# Fitting a helical minibinder to a NUDIX domain

A surface that mixes greasy and charged groups poses an awkward chemical problem. Covering hydrophobic side chains releases water and usually pays off, but burying a polar group costs energy unless it finds a new partner. Our target, a NUDIX domain-containing protein from Lihuaxuella thermophila, offers such a mixture, with aromatic rings, acids and bases spread across strands, loops and helices.

Target sequence: MIKCDVEGVMKVLVQCDMKESFYRFPGGSVEFSESAASAIQRECMEEYNLKIEVGELVAVAERLVEFDGQVHHSVTLFHKATLNDEDCKRECYRHKGYSHVQMLWKTFSESRKRPLYPEGILEHLQKGDNSVAHLVFGLYILRQ

Starting binder, 71 residues: MSIFSRIYALMAGNPRAIDLFDRLQDGEDFSDETIREFLREVRSSARTPSDQQAFEDLLEIVRVLRARARQ

Structure prediction before any mutation:
Amino acid sequence: MIKCDVEGVMKVLVQCDMKESFYRFPGGSVEFSESAASAIQRECMEEYNLKIEVGELVAVAERLVEFDGQVHHSVTLFHKATLNDEDCKRECYRHKGYSHVQMLWKTFSESRKRPLYPEGILEHLQKGDNSVAHLVFGLYILRQ
Amino acid sequence: MSIFSRIYALMAGNPRAIDLFDRLQDGEDFSDETIREFLREVRSSARTPSDQQAFEDLLEIVRVLRARARQ
């Protein structure tokens, strides 16, 4: 299953809880018969009533997570995206279905103050390289 | 649906799992066995490929929240 995410302009738009205990890029699962770009657009509209313009792919991340003797492997596509000027002026975006979920604008420096998922992604995005990064992350949860 | 909303949807109908996850987000430290039991219970509710993807995200989030709680 391929998962994708959306990034904002000179600040990045991150999802978090109201306590900002960790950050994630907005996005979701790609459904059957849709592109990653279409999935990101659909999710932002469904969850936040936000229309986005999806730009270039910037990274492909593979995540291998081991739990209870089973390995899970996912692939996530990270795209640049933009909002219109009016929506960019908002300070926060509240999730339509979950009151404790929001999106906030953060600089890369601000984003580093909390864990951002997947771990290590900011370091690769900040390199300033315009090529598509291929990232592989290994996570081991509670080995038996 | 966003990753956060999919994770909470995965725990729908399981108030104990939701309570534990909320407490974990508040910084409470739980034993390995408690976390393992929680994750096994939530995994048993993952039926679709979308559910499975949400569970993988939950695994990553739990790992980092636990690391933060121990700082």
């Amino acid at each position: 299953m391929i998962k994708c995410d959306v990034e904002g302009v000179m600040k990045v738009l991150v999802q978090c809880d109201m306590k900002e205990s960790f950050y994630r890029f907005p996005g979701g699962s790609v459904e059957f018969s849709e592109s990653a770009a279409s999935a990101i657009q659909r999710e932002c509209m469904e969850e936040y009533n936000l229309k986005i313009e999806v730009g270039e792919l910037v990274a492909v991340a593979e995540r291998l997570v081991e739990f209870d003797g089973q390995v899970h492997h996912s692939v996530t596509l990270f795209h640049k995206a933009t909002l219109n000027d009016e929506d960019c002026k908002r300070e926060c975006y509240r999730h339509k279905g979950y009151s404790h979920v929001q999106m906030l604008w953060k600089t890369f420096s601000e984003s580093r103050k909390r864990p951002l998922y997947p771990e290590g992604i900011l370091e690769h995005l900040q390199k300033g390289d315009n090529s598509v990064a291929h990232l592989v992350f290994g996570l081991y949860i509670l080995r038996q | 649906m966003s990753i956060f909303s999919r994770i909470y949807a995965l725990m729908a109908g399981n108030p104990r799992a939701i309570d534990l996850f909320d407490r974990l987000q508040d910084g409470e430290d739980f034993s390995d066995e408690t976390i393992r039991e929680f994750l096994r219970e939530v995994r048993s509710s993952a039926r679709t490929p979308s559910d499975q993807q949400a569970f993988e995200d939950l695994l990553e989030i739990v790992r980092v929240l636990r690391a933060r709680a121990r700082q």

Every structure and change in binding described here is computed, not measured. Each variant is compared with the working design, the best so far. That begins as the starting binder, which the modelling cannot place reliably on the target. Substitutions always refer to the binder.

## p.Gln53Arg, p.Arg63Phe and p.Val64Ile

Is this variant predicted to bind more strongly or more weakly than the working design?

Prediction: Neither, it is about on par. Binder helix 4 now has definable contacts: Phe63 rests on target Leu139 and Ile141, Ile64 meets target Pro115 and Tyr117, and Arg53 only grazes the surface. These plausible hydrophobic pairings bring no net benefit, so the starting design stays.

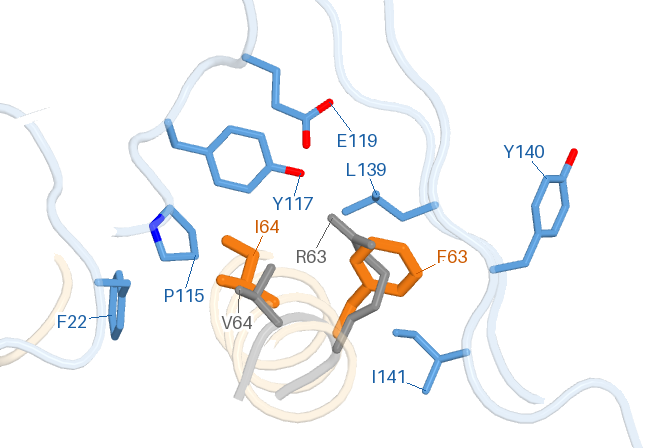
Positions of p.Arg63Phe and p.Val64Ile near target Pro115, Tyr117, Leu139 and Ile141, with old side chains gray, new ones orange and target residues blue. Throughout, dashed lines are the polar contacts of just the one model drawn; some don't hold up in repeat predictions, and the text doesn't count them.

## p.Val64Ile

In which direction does this substitution alone push predicted binding?

Prediction: Nowhere; it stays put. An extra carbon on this helix 4 side chain changes little chemically, and the binder's placement remains uncertain.

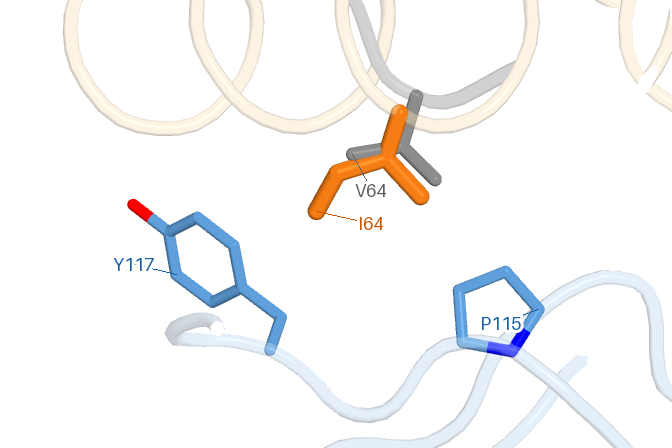
Close-up of p.Val64Ile with target Pro115 and Tyr117.

## p.Glu56Val, p.Ile61Ala and p.Arg68Trp

What do these substitutions do to modelled binding?

Prediction: Nothing notable. Helix 4 loses two charged side chains, shrinks at position 61 and gains a large ring, yet finds no dependable docking position.

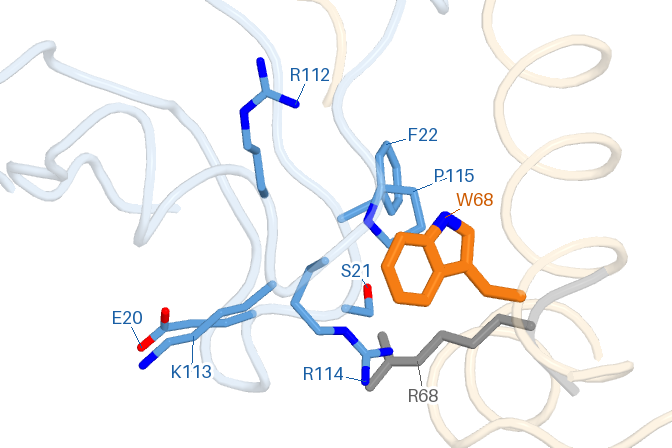
Close-up of p.Arg68Trp with target Lys113, Arg114 and Pro115.

## p.Met1Phe, p.Asp57Tyr and p.Glu60Ser

Which way does predicted affinity move with this combination?

Prediction: Downward. The N-terminus gains a ring and helix 4 loses two acids. Neither design docks convincingly, so contacts cannot explain the decline.

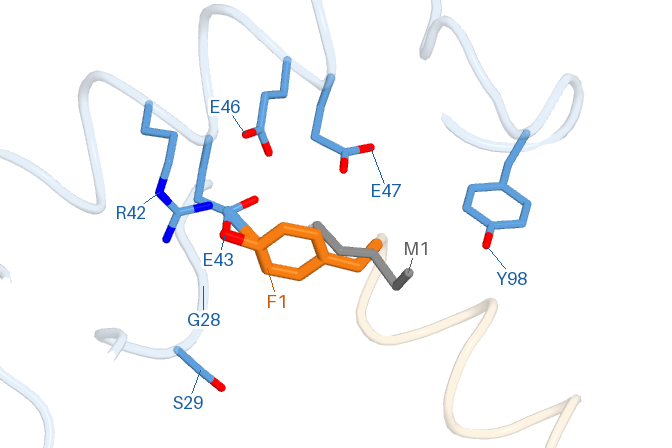
Close-up of p.Met1Phe with target Glu43, Glu47 and Tyr98.

## p.Arg68Tyr

Would this variant be expected to bind better or worse than the working design?

Prediction: About the same. Replacing a positive charge with an aromatic ring late in helix 4 leaves the complex unresolved.

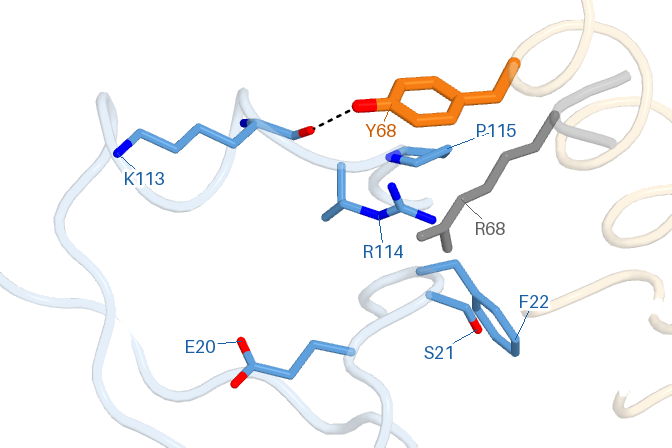
Close-up of p.Arg68Tyr with target Lys113, Arg114 and Pro115.

## p.Gln53Glu, p.Ile61Ala and p.Val64Leu

Is this a stronger or weaker binder in the model?

Prediction: Neither. An added acid and reshuffled hydrophobic bulk on helix 4 still yield no trustworthy placement. The starting sequence remains the working design.

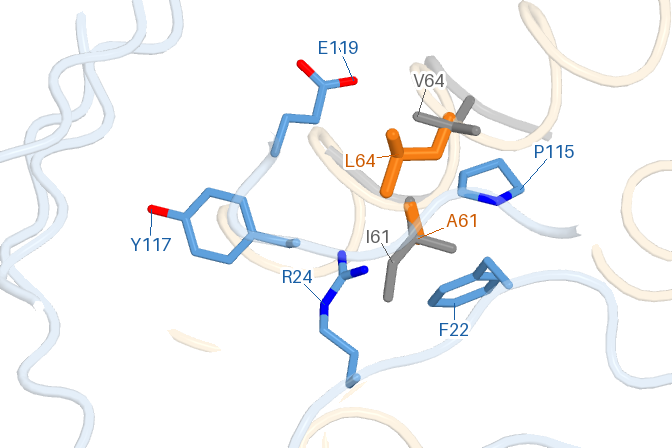
Close-up of p.Val64Leu and p.Ile61Ala with target Phe22, Arg24 and Pro115.

## p.Val64Gln

In which direction does glutamine here push predicted binding?

Prediction: Sharply upward. The previously unplaced binder now docks, with Gln64 against target Pro115. That contact alone does not explain the gain, but a flexible side chain with a polar tip may suit this spot better than valine, isoleucine or leucine. This becomes the working design.

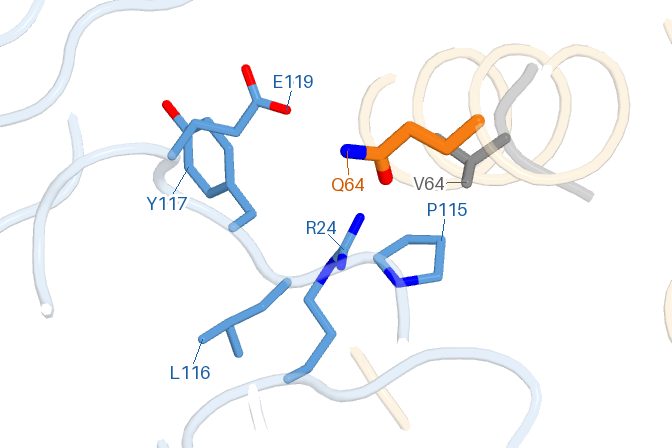
Close-up of p.Val64Gln with target Arg24, Pro115 and Leu116.

## p.Ser5Val, p.Ile61Ala and p.Arg68Trp

What does this trio do to modelled binding?

Prediction: It strengthens binding. On helix 1, Ser5 hydrogen-bonded to target Glu47 and His95; Val5 instead nestles against target His95, Tyr98 and Val101. Trp68 removes a likely repulsion with target Arg114 and lies across target Lys113, Arg114 and Pro115. Ala61 keeps touching target Phe22 but releases Arg24.

Meanwhile, binder Gln64 gains a hydrogen bond to target Arg24, and binder Arg63 pairs with target Glu119. No substitution can claim sole credit, and all three carry forward.

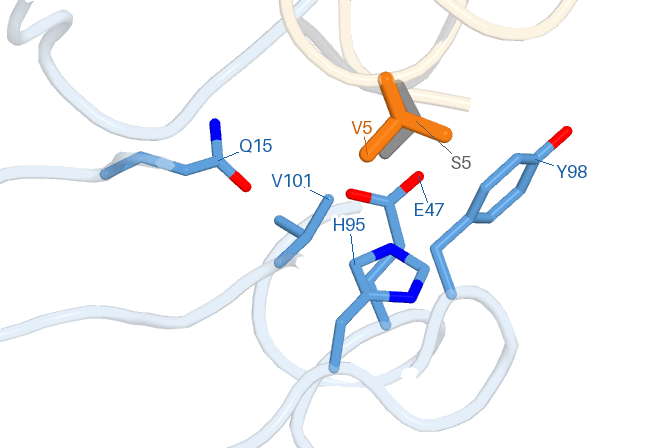
Close-up of p.Ser5Val with target His95, Tyr98 and Val101.

## p.Ala9Phe, p.Arg36Tyr and p.Gln64Asp

Which way does predicted affinity move here?

Prediction: It stays put. Phe9, like alanine, just brushes target Tyr98. On helix 3, Tyr36 keeps target Phe67, loses Leu142 and hydrogen-bonds to Asp68. Asp64 swaps glutamine's hydrogen bonds to target Arg24 and the Leu116 backbone for salt bridges with target Arg24 and Arg63. These trades may simply cancel, and none is kept.

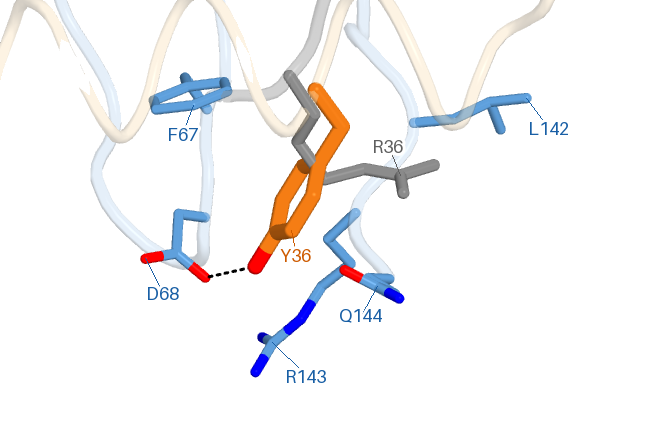
Close-up of p.Arg36Tyr with target Phe67, Asp68 and Leu142.

## p.Leu39Phe, p.Arg43Leu and p.Asp57Thr

Should we expect better or worse binding from this variant?

Prediction: Much worse, and the docking becomes unreliable. On helix 3, Leu39 sat against target Phe67, while Arg43 formed a salt bridge with target Asp68 and a hydrogen bond with Gln70. Binder Asp57 paired with target Arg24 and Arg63. Lost charge pairing and added bulk could both contribute.

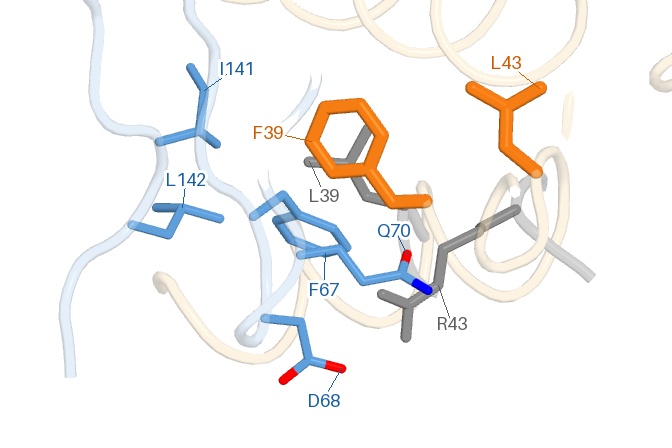
The p.Arg43Leu and p.Leu39Phe side chains, laid onto the earlier design's pose, with target Phe67, Asp68 and Gln70.

## p.Ser2Arg, p.Gln25Met and p.Arg63Ala

Is this variant modelled as stronger or weaker?

Prediction: Far weaker, with no credible binding geometry. Binder Ser2 had hydrogen-bonded to target Glu43 and Glu47, and Gln25, on helix 2, to target Asp17 and Ser21. Binder Arg63 paired its charge with target Glu119 and laid its stem on Leu139 and Ile141. Alanine can do neither job, though the three effects cannot be separated.

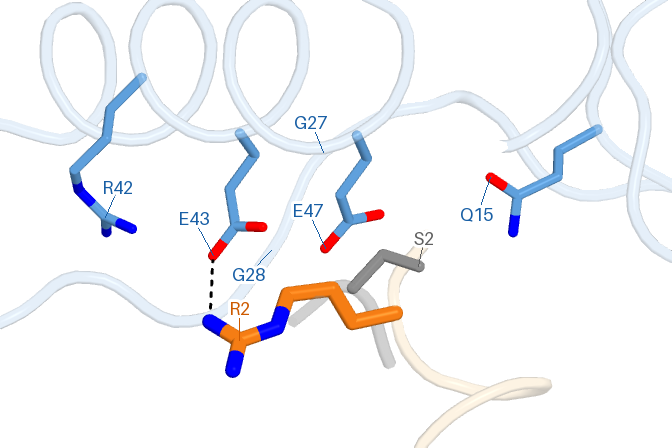
Close-up of p.Ser2Arg with target Gln15, Glu43 and Glu47.

## p.Val5Asn, p.Ala9Tyr and p.Gln53Thr

In which direction do these push predicted binding?

Prediction: Downward. Asn5 keeps valine's neighbors and adds a hydrogen bond to target His95, but partly burying an amide may cost more than that bond returns. Tyr9 only skims target Tyr98, and Thr53 loses glutamine's hydrogen bond to target Ser29.

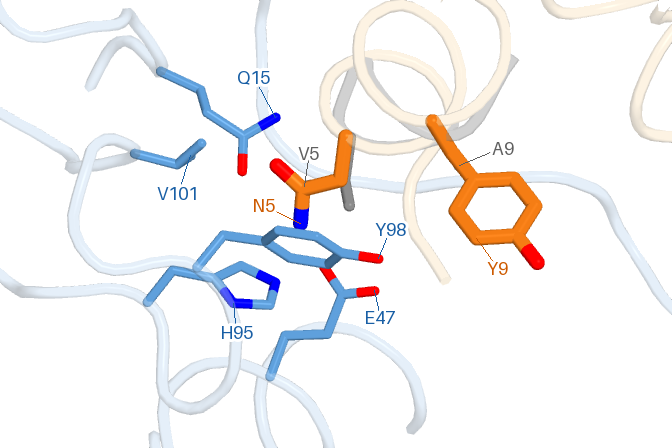
Close-up of p.Val5Asn and p.Ala9Tyr with target His95, Tyr98 and Val101.

## p.Leu39Trp

What does tryptophan at this position do to modelled binding?

Prediction: It weakens binding severely. Leucine fitted against target Phe67; with tryptophan, the binder no longer settles into place. The earlier variant containing Phe39 fared similarly, suggesting too little room for an aromatic ring.

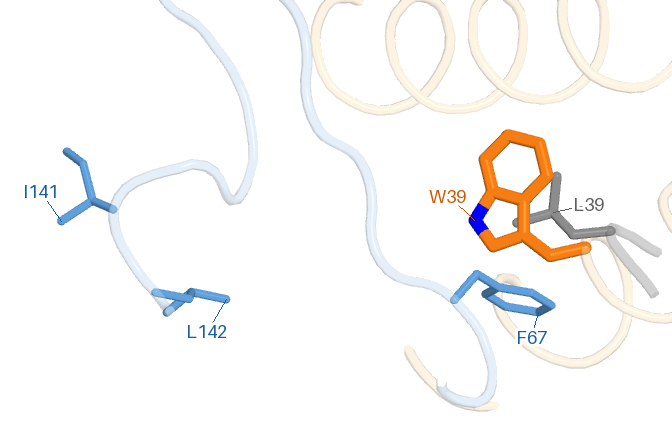
Close-up of p.Leu39Trp with target Phe67, Ile141 and Leu142.

## p.Gln64Ile

Which way does predicted affinity move with isoleucine here?

Prediction: Steeply downward. Ile64 still touches target Pro115 but cannot reproduce glutamine's hydrogen bonds to target Arg24 and the Leu116 backbone. Since aspartate was tolerated in combination, the likely requirement is a polar group that can engage that arginine.

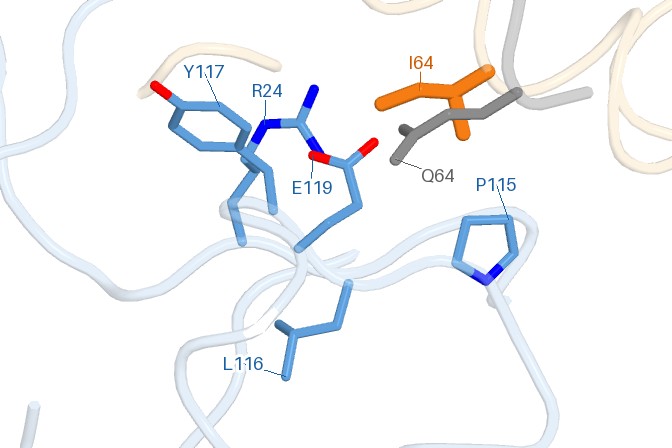
Close-up of p.Gln64Ile with target Arg24, Pro115 and Leu116.

## p.Gln25Ser, p.Ile35Trp and p.Gln53Thr

Would this variant be expected to bind better or worse?

Prediction: About the same. Ser25 keeps a hydrogen bond to target Ser21, drops Asp17 and gains a backbone-mediated bond with target Arg114. Trp35 on helix 3 covers target Leu142, as isoleucine did. Thr53 loses target Ser29 again, hinting that this contact is dispensable. The working design stands.

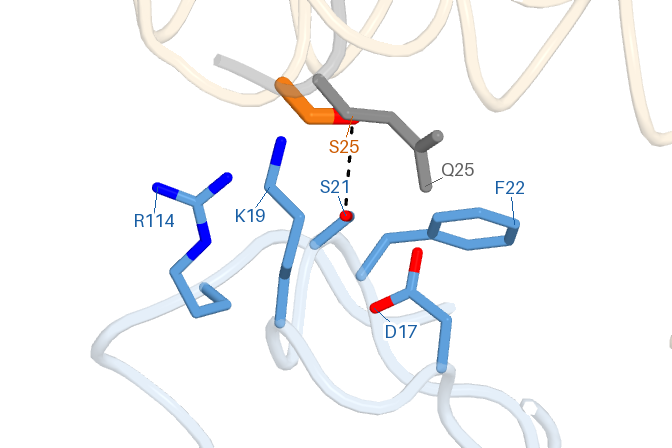
Close-up of p.Gln25Ser with target Asp17, Ser21 and Arg114.

## p.Ile3Val, p.Tyr8Ser and p.Phe21Trp

Is this combination a stronger or weaker binder in the model?

Prediction: Stronger. On helix 1, Ile3 hardly reached the target's Gly27–Ser29 loop, whereas Val3 rests on target Arg24. Ser8 gives up tyrosine's bond to target Asp17 and hydrogen-bonds to His100 instead of leaning on it. On helix 2, Trp21 inherits the contact with target Phe22. Smaller side chains may let helix 1 seat better, though nothing isolates this. All three are kept.

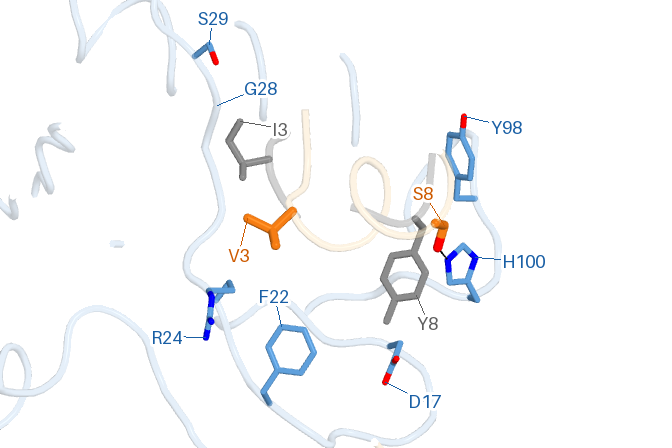
Close-up of p.Tyr8Ser and p.Ile3Val with target Asp17, Arg24 and His100.

## p.Phe4Leu, p.Phe55His and p.Glu60Asp

In which direction do these substitutions push predicted binding?

Prediction: Far downward, leaving no reliable complex. Binder Phe4 had nestled among target Gln15, Cys16, Phe22, Arg24 and Val101. Binder Phe55 met target Phe67, and Glu60 lay along target Arg63 and Tyr117. Each replacement is smaller, so lost packing is a reasonable but shared explanation.

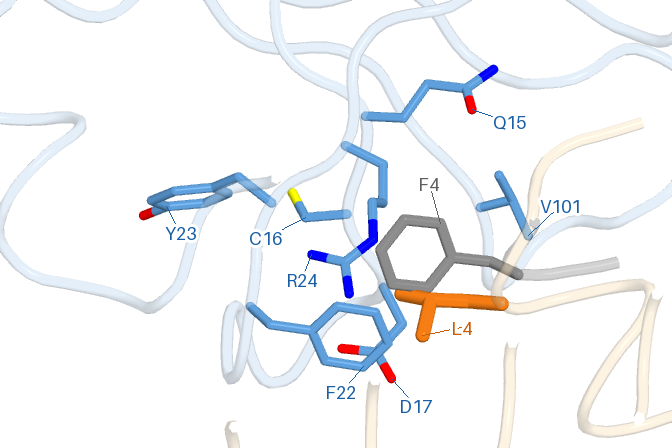
The p.Phe4Leu side chain, laid onto the earlier design's pose, with target Gln15, Cys16, Phe22, Arg24 and Val101.

## p.Ala9Arg, p.Gln25Thr and p.Asp51Gln

What does this set do to modelled binding?

Prediction: It strengthens binding. Arg9 reaches target Tyr98, which alanine did not steadily touch; arginine often lies well against aromatic rings. Thr25 stays against target Ser21 while moving its hydrogen bond from there to Lys19. Position 51 on helix 4 makes no lasting contact before or after. The set joins the working design, with the credit undivided.

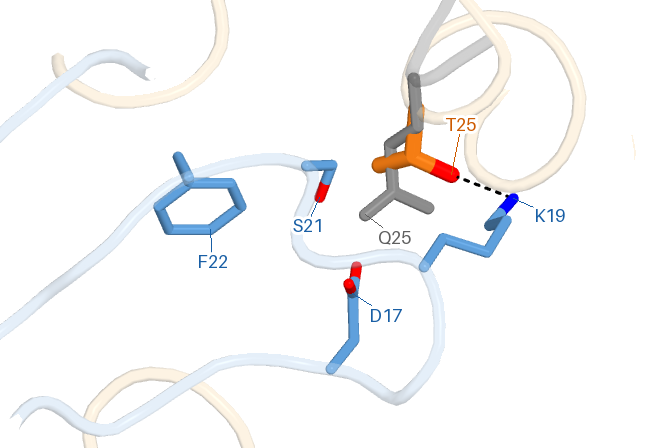
Close-up of p.Gln25Thr with target Lys19 and Ser21.

## p.Arg6His, p.Arg9Lys and p.Glu60Ser

Which way does predicted affinity move with these substitutions?

Prediction: Sharply downward, and the placement becomes uncertain. Binder Arg6 only grazed target Gly28, but Arg9 lay on target Tyr98, and Glu60 on target Arg63 and Tyr117. Every variant that shortened Glu60 has lost ground, although always alongside other substitutions.

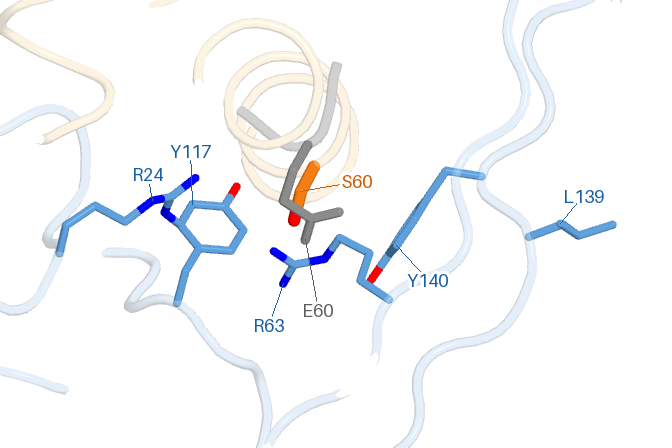
Close-up of p.Glu60Ser with target Arg24, Arg63 and Tyr117.

## What this target wants from a binder

The best design overall combines p.Val64Gln with the three trios kept afterward. It has a confidently modelled interface and is predicted to bind far better than the start.

Final sequence: MSVFVRISRLMAGNPRAIDLWDRLTDGEDFSDETIREFLREVRSSARTPSQQQAFEDLLEAVRQLRAWARQ

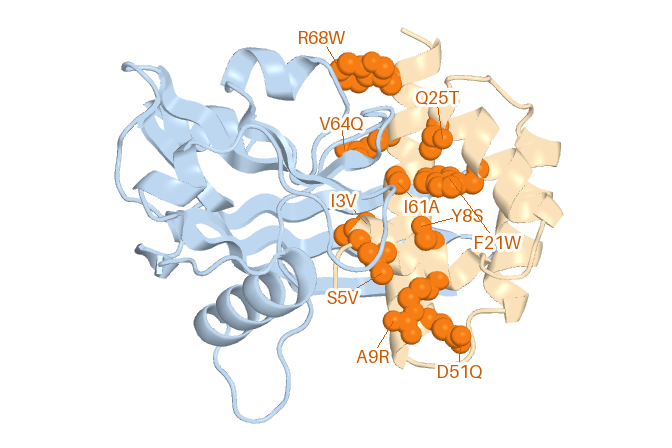
The final complex, with the target pale blue, the binder pale orange and side chains that differ from the start as orange spheres.

The predictions most clearly favor a polar side chain at binder position 64, where glutamine meets target Arg24, Pro115 and the Leu116 backbone. They also favor leucine at binder position 39, against target Phe67. Single substitutions support both preferences.

The remaining evidence comes from combinations. On binder helix 1, the predictions favor an aromatic Phe4, compact Val3, Val5 and Ser8, and Arg9 reaching target Tyr98. On helix 2, Trp21 covers target Phe22 and a small polar Thr25 engages target Lys19. Binder Phe55 adds packing on target Phe67, and Trp68 suits the target's Lys113–Pro115 stretch. Charges are best kept matched: binder Arg43 with target Asp68, binder Arg63 with target Glu119, and binder Glu56, Asp57 and Glu60 around target Arg63.

The predictions argue against a purely hydrophobic residue at binder position 64, a bulky ring at 39 and, more tentatively, shrinking Phe4 or Glu60 or removing paired charges.